The target is a bacterial CRM domain-containing protein, possibly just one domain of it.

Target sequence: MLTGKQKRFLRAQANVLRPLMQIGKNELTDNFLKQLLPALEKRELIKISILQNTDLTPKQVAQWLVDQNLDLEVPQTIGHSLLVYRPASKEKYQVISKKVQAI

The binder is a nanobody, which starts as: QVQLVESGGGLVQAGGSLTLSCVASGRTRIISTTGWFRQAPGKEREFVAAITRITGSTNYADSVKGRFTISRDDAKNTVYLQMNSLKPEETAVYYCAATRALYLDRDAEGYKYWGQGTQVTVSS

Structure prediction before any mutation:
């Protein structure tokens, strides 16, 4: 569970992130998770954009992600995008998560 | 793991009504879409209705629109199918199905979890 200070740190990282992934109509599926989880393992923090071809809001997408019970956190939803955080399991990828733990 | 258990099937006269229930247990939080399918003897399983948890959106087969209503009670982890004005051709085994995908899939292949089915028999 992230603290408020940890969430603010993660949101500050977002200013330099470009969306790595996009979500369109009918894309919240097992296949999406199969793409998302390896990307999160390597990067730990990803910005996702929501395409205008869907009525889904960032808050609804965040709810779906958290419901998957995969240790996903969503520290920010704003505009048509959201941040997704998952600490890497492999030590070589634990960069952002080590900074988060030090807070 | 998710388990689904249907109930509410039975024998009803044409024009009558039944309510089917689908109770989910296990890791139910991952279920985003729940649907009802039916299969008459010698026929392929066909889509009846589906509902999403997060958005509340519904989808119905054309043959049941206006007569069937799908709904959910999150507190009970239960999805209902209210079937009114039943016709003899709707005699079938009705199956509850669920998936983590957040969209209203009409294809059975999109659903990972299935119940055992409940028999509905509509007599003339």
């Amino acid at each position: 569970m992230l603290t408020g200070k940890q969430k603010r740190f993660l949101r500050a990282q977002a200013n330099v992130l470009r969306p790595l992934m996009q979500i369109g109509k009918n894309e919240l599926t097992d296949n999406f998770l199969k793409q998302l989880l390896p990307a999160l393992e390597k990067r730990e923090l990803i910005k996702i954009s929501i395409l205008q071809n869907t009525d889904l809001t960032p808050k609804q997408v965040a709810q779906w992600l958290v419901d998957q019970n995969l240790d996903l956190e969503v520290p920010q939803t704003i505009g048509h995008s959201l941040l997704v955080y998952r600490p890497a399991s492999k030590e070589k990828y634990q960069v952002i998560s080590k900074k988060v733990q030090a807070i | 793991q998710v388990q689904l258990v249907e109930s509410g099937g039975g024998l009803v006269q044409a024009g009558g009504s039944l309510t089917l229930s689908c109770v989910a247990s296990g890791r139910t939080r991952i279920i985003s879409t729940t649907g009802w399918f039916r299969q008459a003897p010698g026929k392929e399983r066909e889509f009846v209705a589906a509902i999403t948890r997060i958005t509340g959106s519904t989808n119905y087969a054309d043959s049941v629109k206006g007569r069937f209503t799908i709904s959910r009670d999150d507190a009970k982890n239960t999805v209902y199918l209210q079937m009114n004005s039943l016709k003899p051709e709707e005699t079938a085994v009705y199956y509850c199905a669920a998936t983590r995908a957040l969209y209203l899939d009409r294809d059975a292949e999109g659903y990972k979890y299935w119940g055992q089915g409940t028999q509905v028999t509509v007599s003339s």

Numbering is sequential along each chain and follows no antibody scheme. The target site spans helical residues D30, L33, Q60, Q63, W64, D67 and Q68, and loop residues N26, L28, T29, L56, N69 and L70. All structures and outcomes here come from computational prediction, and none is measured. Each mutant is made from and compared with the current lead, the best design so far.

Q: Is the R29M/S32F mutant expected to keep, gain or lose binding to the target?

A: It is likely to lose a great deal, so the starting design remains the current lead. In CDR1, binder R29 packs against target D67, forms a salt bridge with it and hydrogen-bonds to the backbone of target V66. Binder S32 hydrogen-bonds to target W64. The mutant cannot be placed reliably on the target. Lost polar contacts or the bulk of phenylalanine could be responsible, but the two swaps cannot be separated.

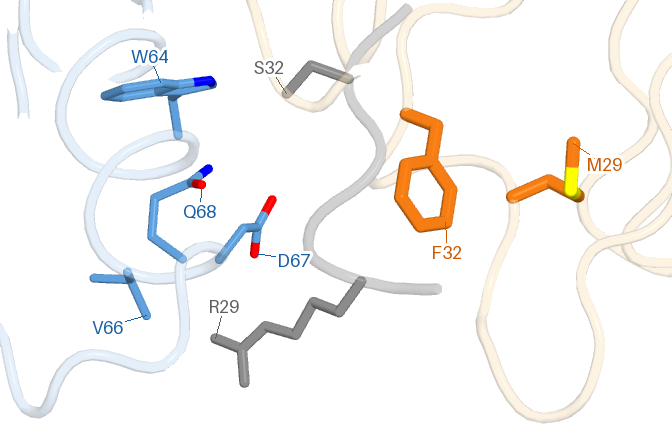
R29M/S32F on the earlier pose near target W64, V66 and D67, with old side chains gray, new ones orange and target residues blue. These views use one predicted model apiece and draw its polar contacts as dashes; the text goes by what most predictions agree on, which may be fewer bonds.

Q: What's the predicted binding outcome of I54M?

A: A reduction, and the swap is dropped. In CDR2, methionine lies against target Q60, Q63 and W64 just as isoleucine does, while binder R29 stops packing against target D67. The more flexible side chain may seat the loop less firmly, though the local contacts do not explain the loss.

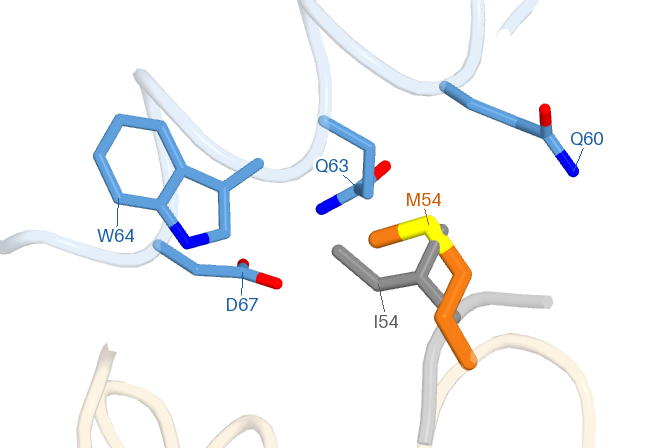
I54M beside target Q60, Q63, W64 and D67.

Q: Is the Y103T mutant predicted to outperform the current lead in binding?

A: No, it is on par and is not kept. The CDR3 tyrosine rests on target N26, whereas threonine makes no lasting contact, and binder L102 also loses its packing against target W64. Neither contact seems to contribute much.

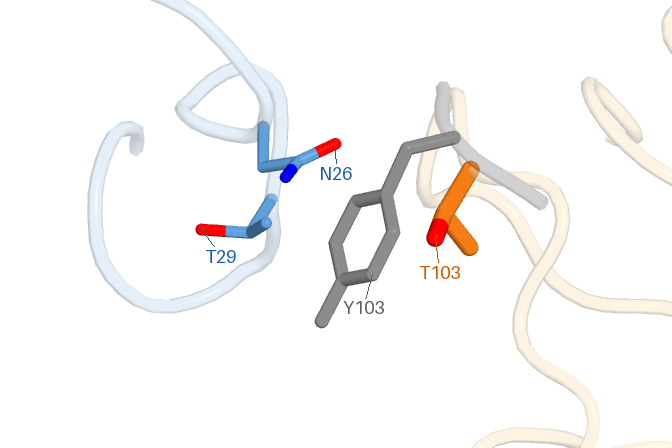
Y103T near target N26 and T29.

Q: True or false: compared with the current lead, R100T/L102M changes predicted binding very little.

A: False; it deteriorates sharply, and both swaps are dropped. In CDR3, binder R100 packs against target D30 and L33, forms a salt bridge with D30, and hydrogen-bonds to target Q68 and, through its backbone, to target W64. Binder L102 nestles among target L28, L56 and W64 and pairs backbone to backbone with L28. The mutant has no dependable binding arrangement. Two well-connected residues change together, so neither takes the blame alone.

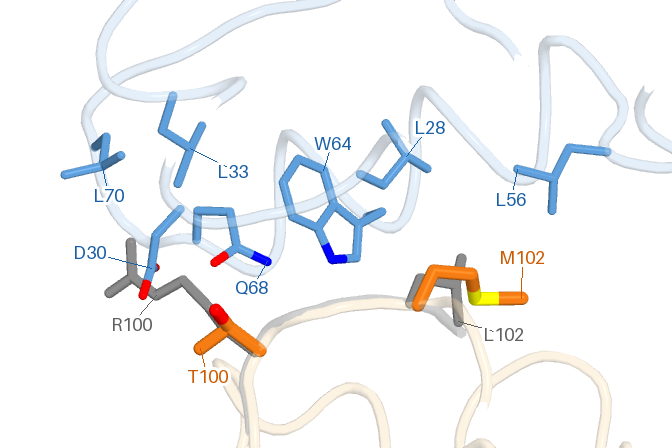
R100T/L102M on the earlier pose among target L28, D30, L33, L56, W64 and Q68.

Q: Is the I54Y mutant a predicted improvement over the current lead?

A: Yes, an improvement, and it becomes the current lead. Like isoleucine, tyrosine packs against target Q63 and W64. Packing against target Q60 gives way to a hydrogen bond from the binder's backbone, and another hydrogen bond reaches target D67. A ring tipped with a hydroxyl probably suits this helix, where an aromatic surface adjoins an acidic group.

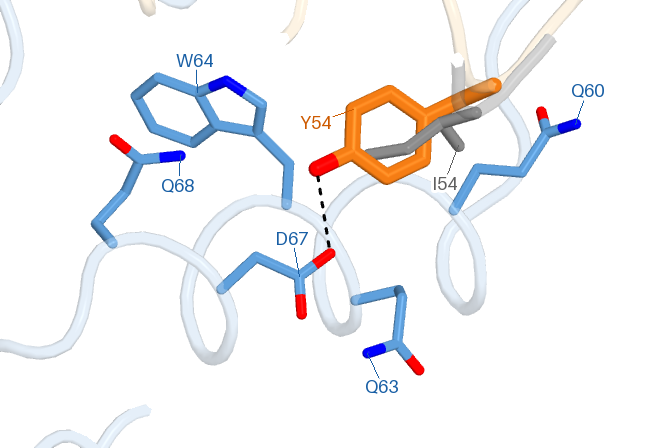
I54Y beside target Q60, Q63, W64 and D67.

Q: Could you let me know whether L102I is likely to hurt the interaction?

A: Yes, it likely hurts it badly, so leucine stays. Binder L102 contacts target L28, L56 and W64 and shares a backbone hydrogen bond with L28, but with isoleucine the nanobody's position becomes uncertain. The two residues are equal in size and both hydrophobic, which points to shape. Isoleucine branches closer to the backbone and may disturb both the packing and that bond.

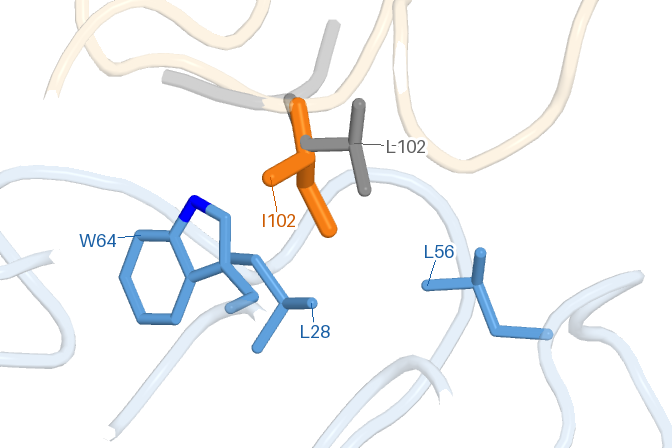
L102I on the earlier pose near target L28, L56 and W64.

Q: I would be grateful to learn whether R29K/S32A is expected to keep, gain or lose binding.

A: It is likely to gain binding, and both swaps join the current lead. Binder R29, by now making only a salt bridge with target D67, becomes a lysine that packs against that residue. Binder S32 loses its hydrogen bond to target W64, which alanine merely grazes. Nearby, binder R27 gains packing against target N69, and the backbone of binder I30 gains a hydrogen bond to target Q68. CDR1 may settle better as a whole, though neither swap can be credited alone.

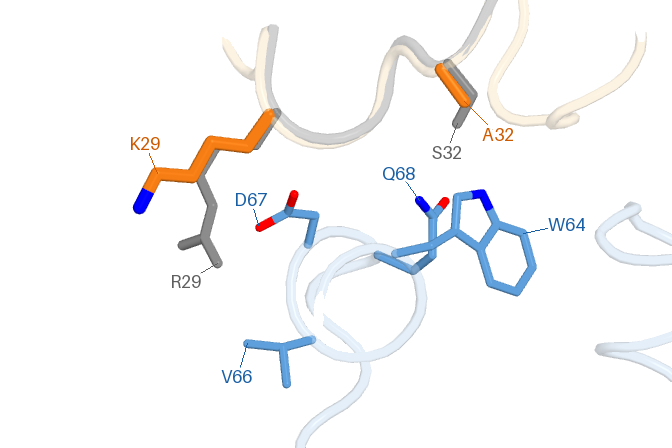
R29K/S32A near target W64, V66, D67 and Q68.

Q: What's the modelled binding outcome of Y54T?

A: A large reduction, so tyrosine stays. Binder Y54 covers target Q63 and W64 and hydrogen-bonds to target Q60 and D67, while the mutant yields no trustworthy complex. Threonine also has a hydroxyl, but is probably too short to cover that surface and reach the aspartate.

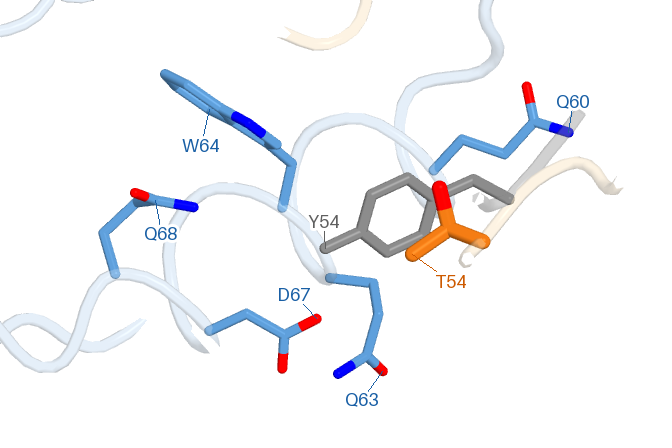
Y54T beside target Q60, Q63, W64 and D67.

Q: Is it correct to say that R27V outperforms the current lead in predicted binding?

A: Correct, and this mutant becomes the current lead. In CDR1, valine packs against target N69 as arginine does. Binder K29 now also contacts target N69, while binder I30 loses its backbone hydrogen bond to target Q68. The arginine makes no salt bridge here, so a compact side chain may supply the same packing while leaving room for the lysine.

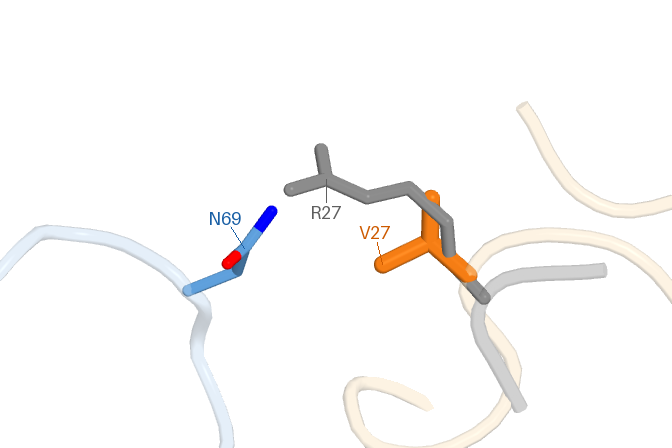
R27V beside target N69.

Q: True or false: A108P changes predicted binding very little.

A: True, and the current lead stands. Neither alanine nor proline at this CDR3 position makes a persistent contact with the target, and the loop apparently tolerates the stiffer backbone.

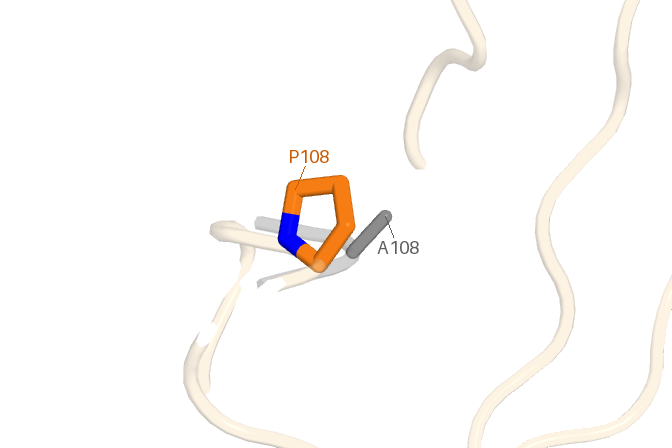
A108P, with no target residue close enough to be drawn.

Q: Is the Y54R mutant expected to improve on the current lead?

A: No, it's a big step backward and is discarded. Tyrosine's contacts with target Q60, Q63, W64 and D67 give way to an uncertain placement of the whole binder. Arginine could in principle pair with the aspartate, but positive charge seems no substitute for the fit of tyrosine's ring and hydroxyl.

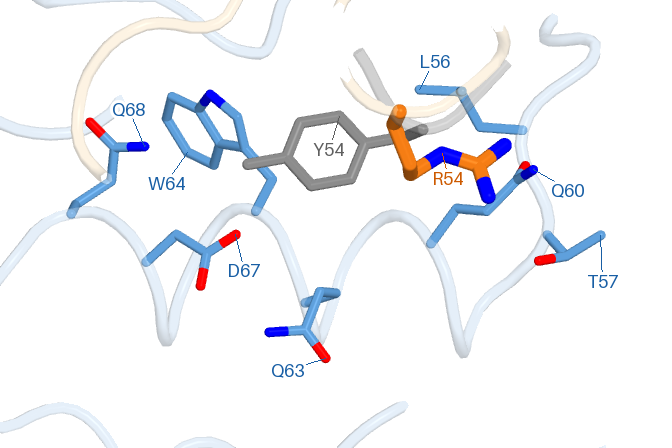
Y54R on the earlier pose near target Q60, Q63, W64 and D67.

Q: Is Y54W likely to hurt the interaction with the target?

A: Yes, the predicted harm is large, and tyrosine is retained. Tryptophan still packs against target Q63 and W64, but the hydrogen bonds to target Q60 and D67 both disappear. Aromatic packing alone appears insufficient, and the larger ring may shift the loop out of bonding position.

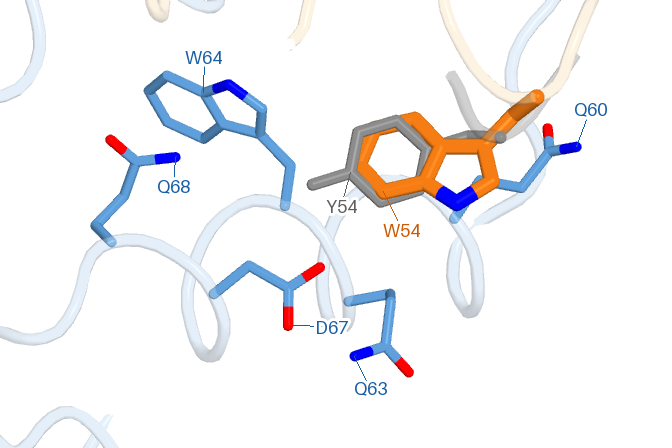
Y54W beside target Q60, Q63, W64 and D67.

Q: Should we expect the R53S/T55S mutant to keep, gain or lose binding?

A: It is likely to lose heavily, and neither swap is kept. In CDR2, binder R53 forms a salt bridge with target D67, while binder T55 only brushes target L56 and Q60. No convincing complex emerges with the two serines. Losing the charge pair is a plausible cause, but neither swap is tested alone.

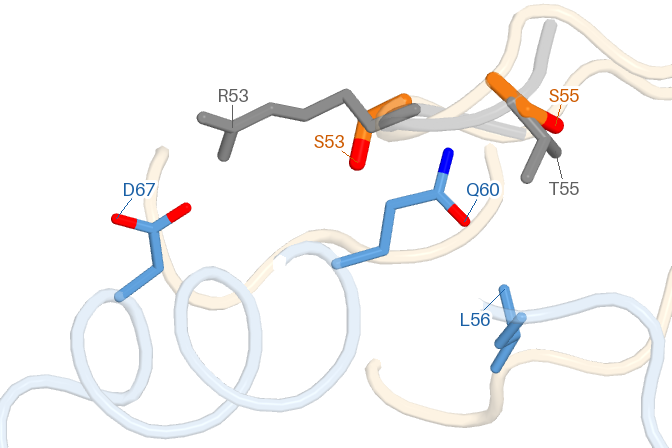
R53S/T55S on the earlier pose near target L56, Q60 and D67.

Q: What's the computed binding outcome of K29R/Y54D?

A: A steep reduction, leaving the current lead unchanged. Binder K29 rests against target D67 and N69, and binder Y54 spans the target helix from Q60 to D67. The mutant's contacts cannot be assigned reliably. Aspartate removes the ring and brings a negative charge near target D67. It is the likelier cause, since earlier leads tolerate binder R29, but that remains an inference.

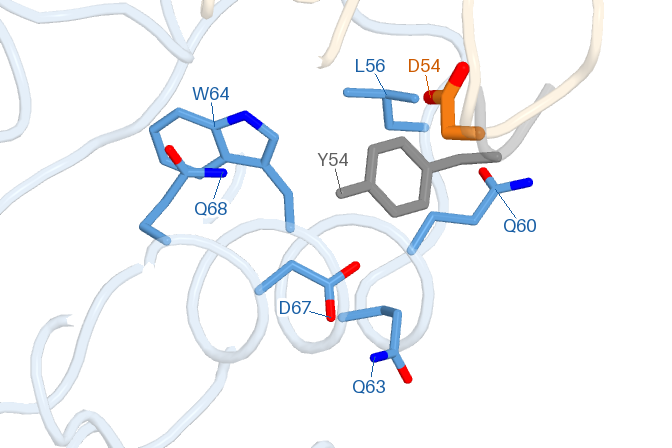
Y54D on the earlier pose near target Q60, Q63, W64 and D67.

Q: Is it correct to say that R100W is predicted to outperform the current lead?

A: Incorrect; it underperforms by a wide margin, so arginine stays. Binder R100 links target D30, L33, W64 and Q68, whereas the mutant finds no well-defined position. Tryptophan offers packing surface but cannot form the salt bridge, and its rigid rings may fit poorly in the space a slender arginine occupies.

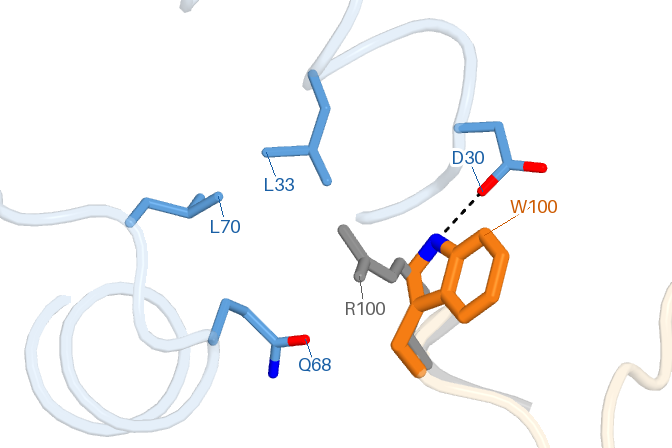
R100W among target D30, L33, Q68 and L70.

Q: True or false: T55N/R100P makes very little difference to modelled binding.

A: False; it deteriorates greatly, and the mutant is set aside. The swaps alter binder T55, which only skims target L56 and Q60, and remove the arginine that pairs with target D30. The resulting complex is too uncertain to read. Proline lacks the charge and may distort CDR3, which fits the other losses at binder position 100, although T55N could contribute.

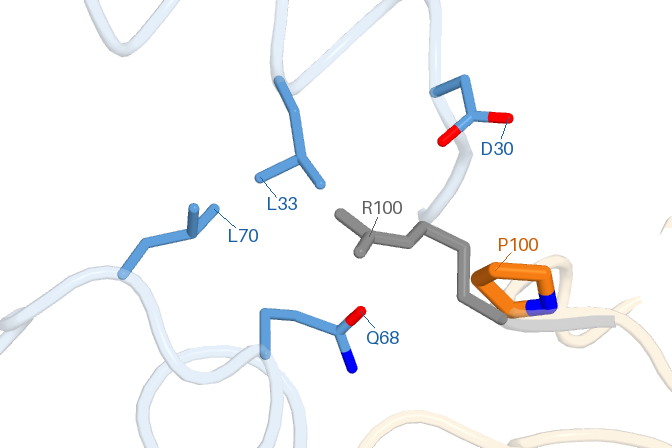
R100P on the earlier pose near target D30, L33, Q68 and L70.

The best design overall carries R27V/R29K/S32A/I54Y. It is predicted to bind far better than the starting nanobody, and its interface is modelled with confidence.

Final sequence: QVQLVESGGGLVQAGGSLTLSCVASGVTKIIATTGWFRQAPGKEREFVAAITRYTGSTNYADSVKGRFTISRDDAKNTVYLQMNSLKPEETAVYYCAATRALYLDRDAEGYKYWGQGTQVTVSS

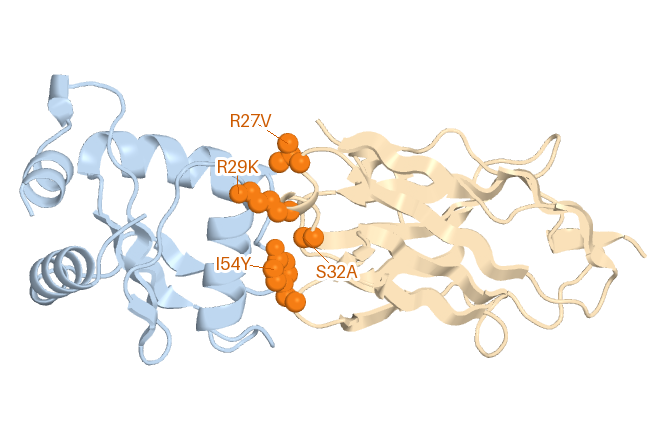
The whole final complex, with the target pale blue, the binder pale orange and the side chains that differ from the start shown as orange spheres.

The predictions favor a binder anchored through CDR2 and CDR3. In CDR2, position 54 calls for tyrosine, which packs against target Q63 and W64 and hydrogen-bonds to target Q60 and D67. Binder R53 is probably worth keeping for its salt bridge to the same aspartate. In CDR3, they favor arginine at 100, paired with target D30, and leucine at 102, fitted against target L28 and L56.

In CDR1, the preferred residues are a compact valine at 27 against target N69, and lysine at 29 together with alanine at 32, a combination supported only as a pair. Binder positions 103 and 108 each tolerate the one swap tried.

The predictions argue against the binder pair R29M/S32F, against giving up binder R53 or R100, and against assuming that similar residues are interchangeable at the anchors. Isoleucine does not stand in for leucine at 102, and neither threonine's hydroxyl nor tryptophan's rings replace tyrosine at 54.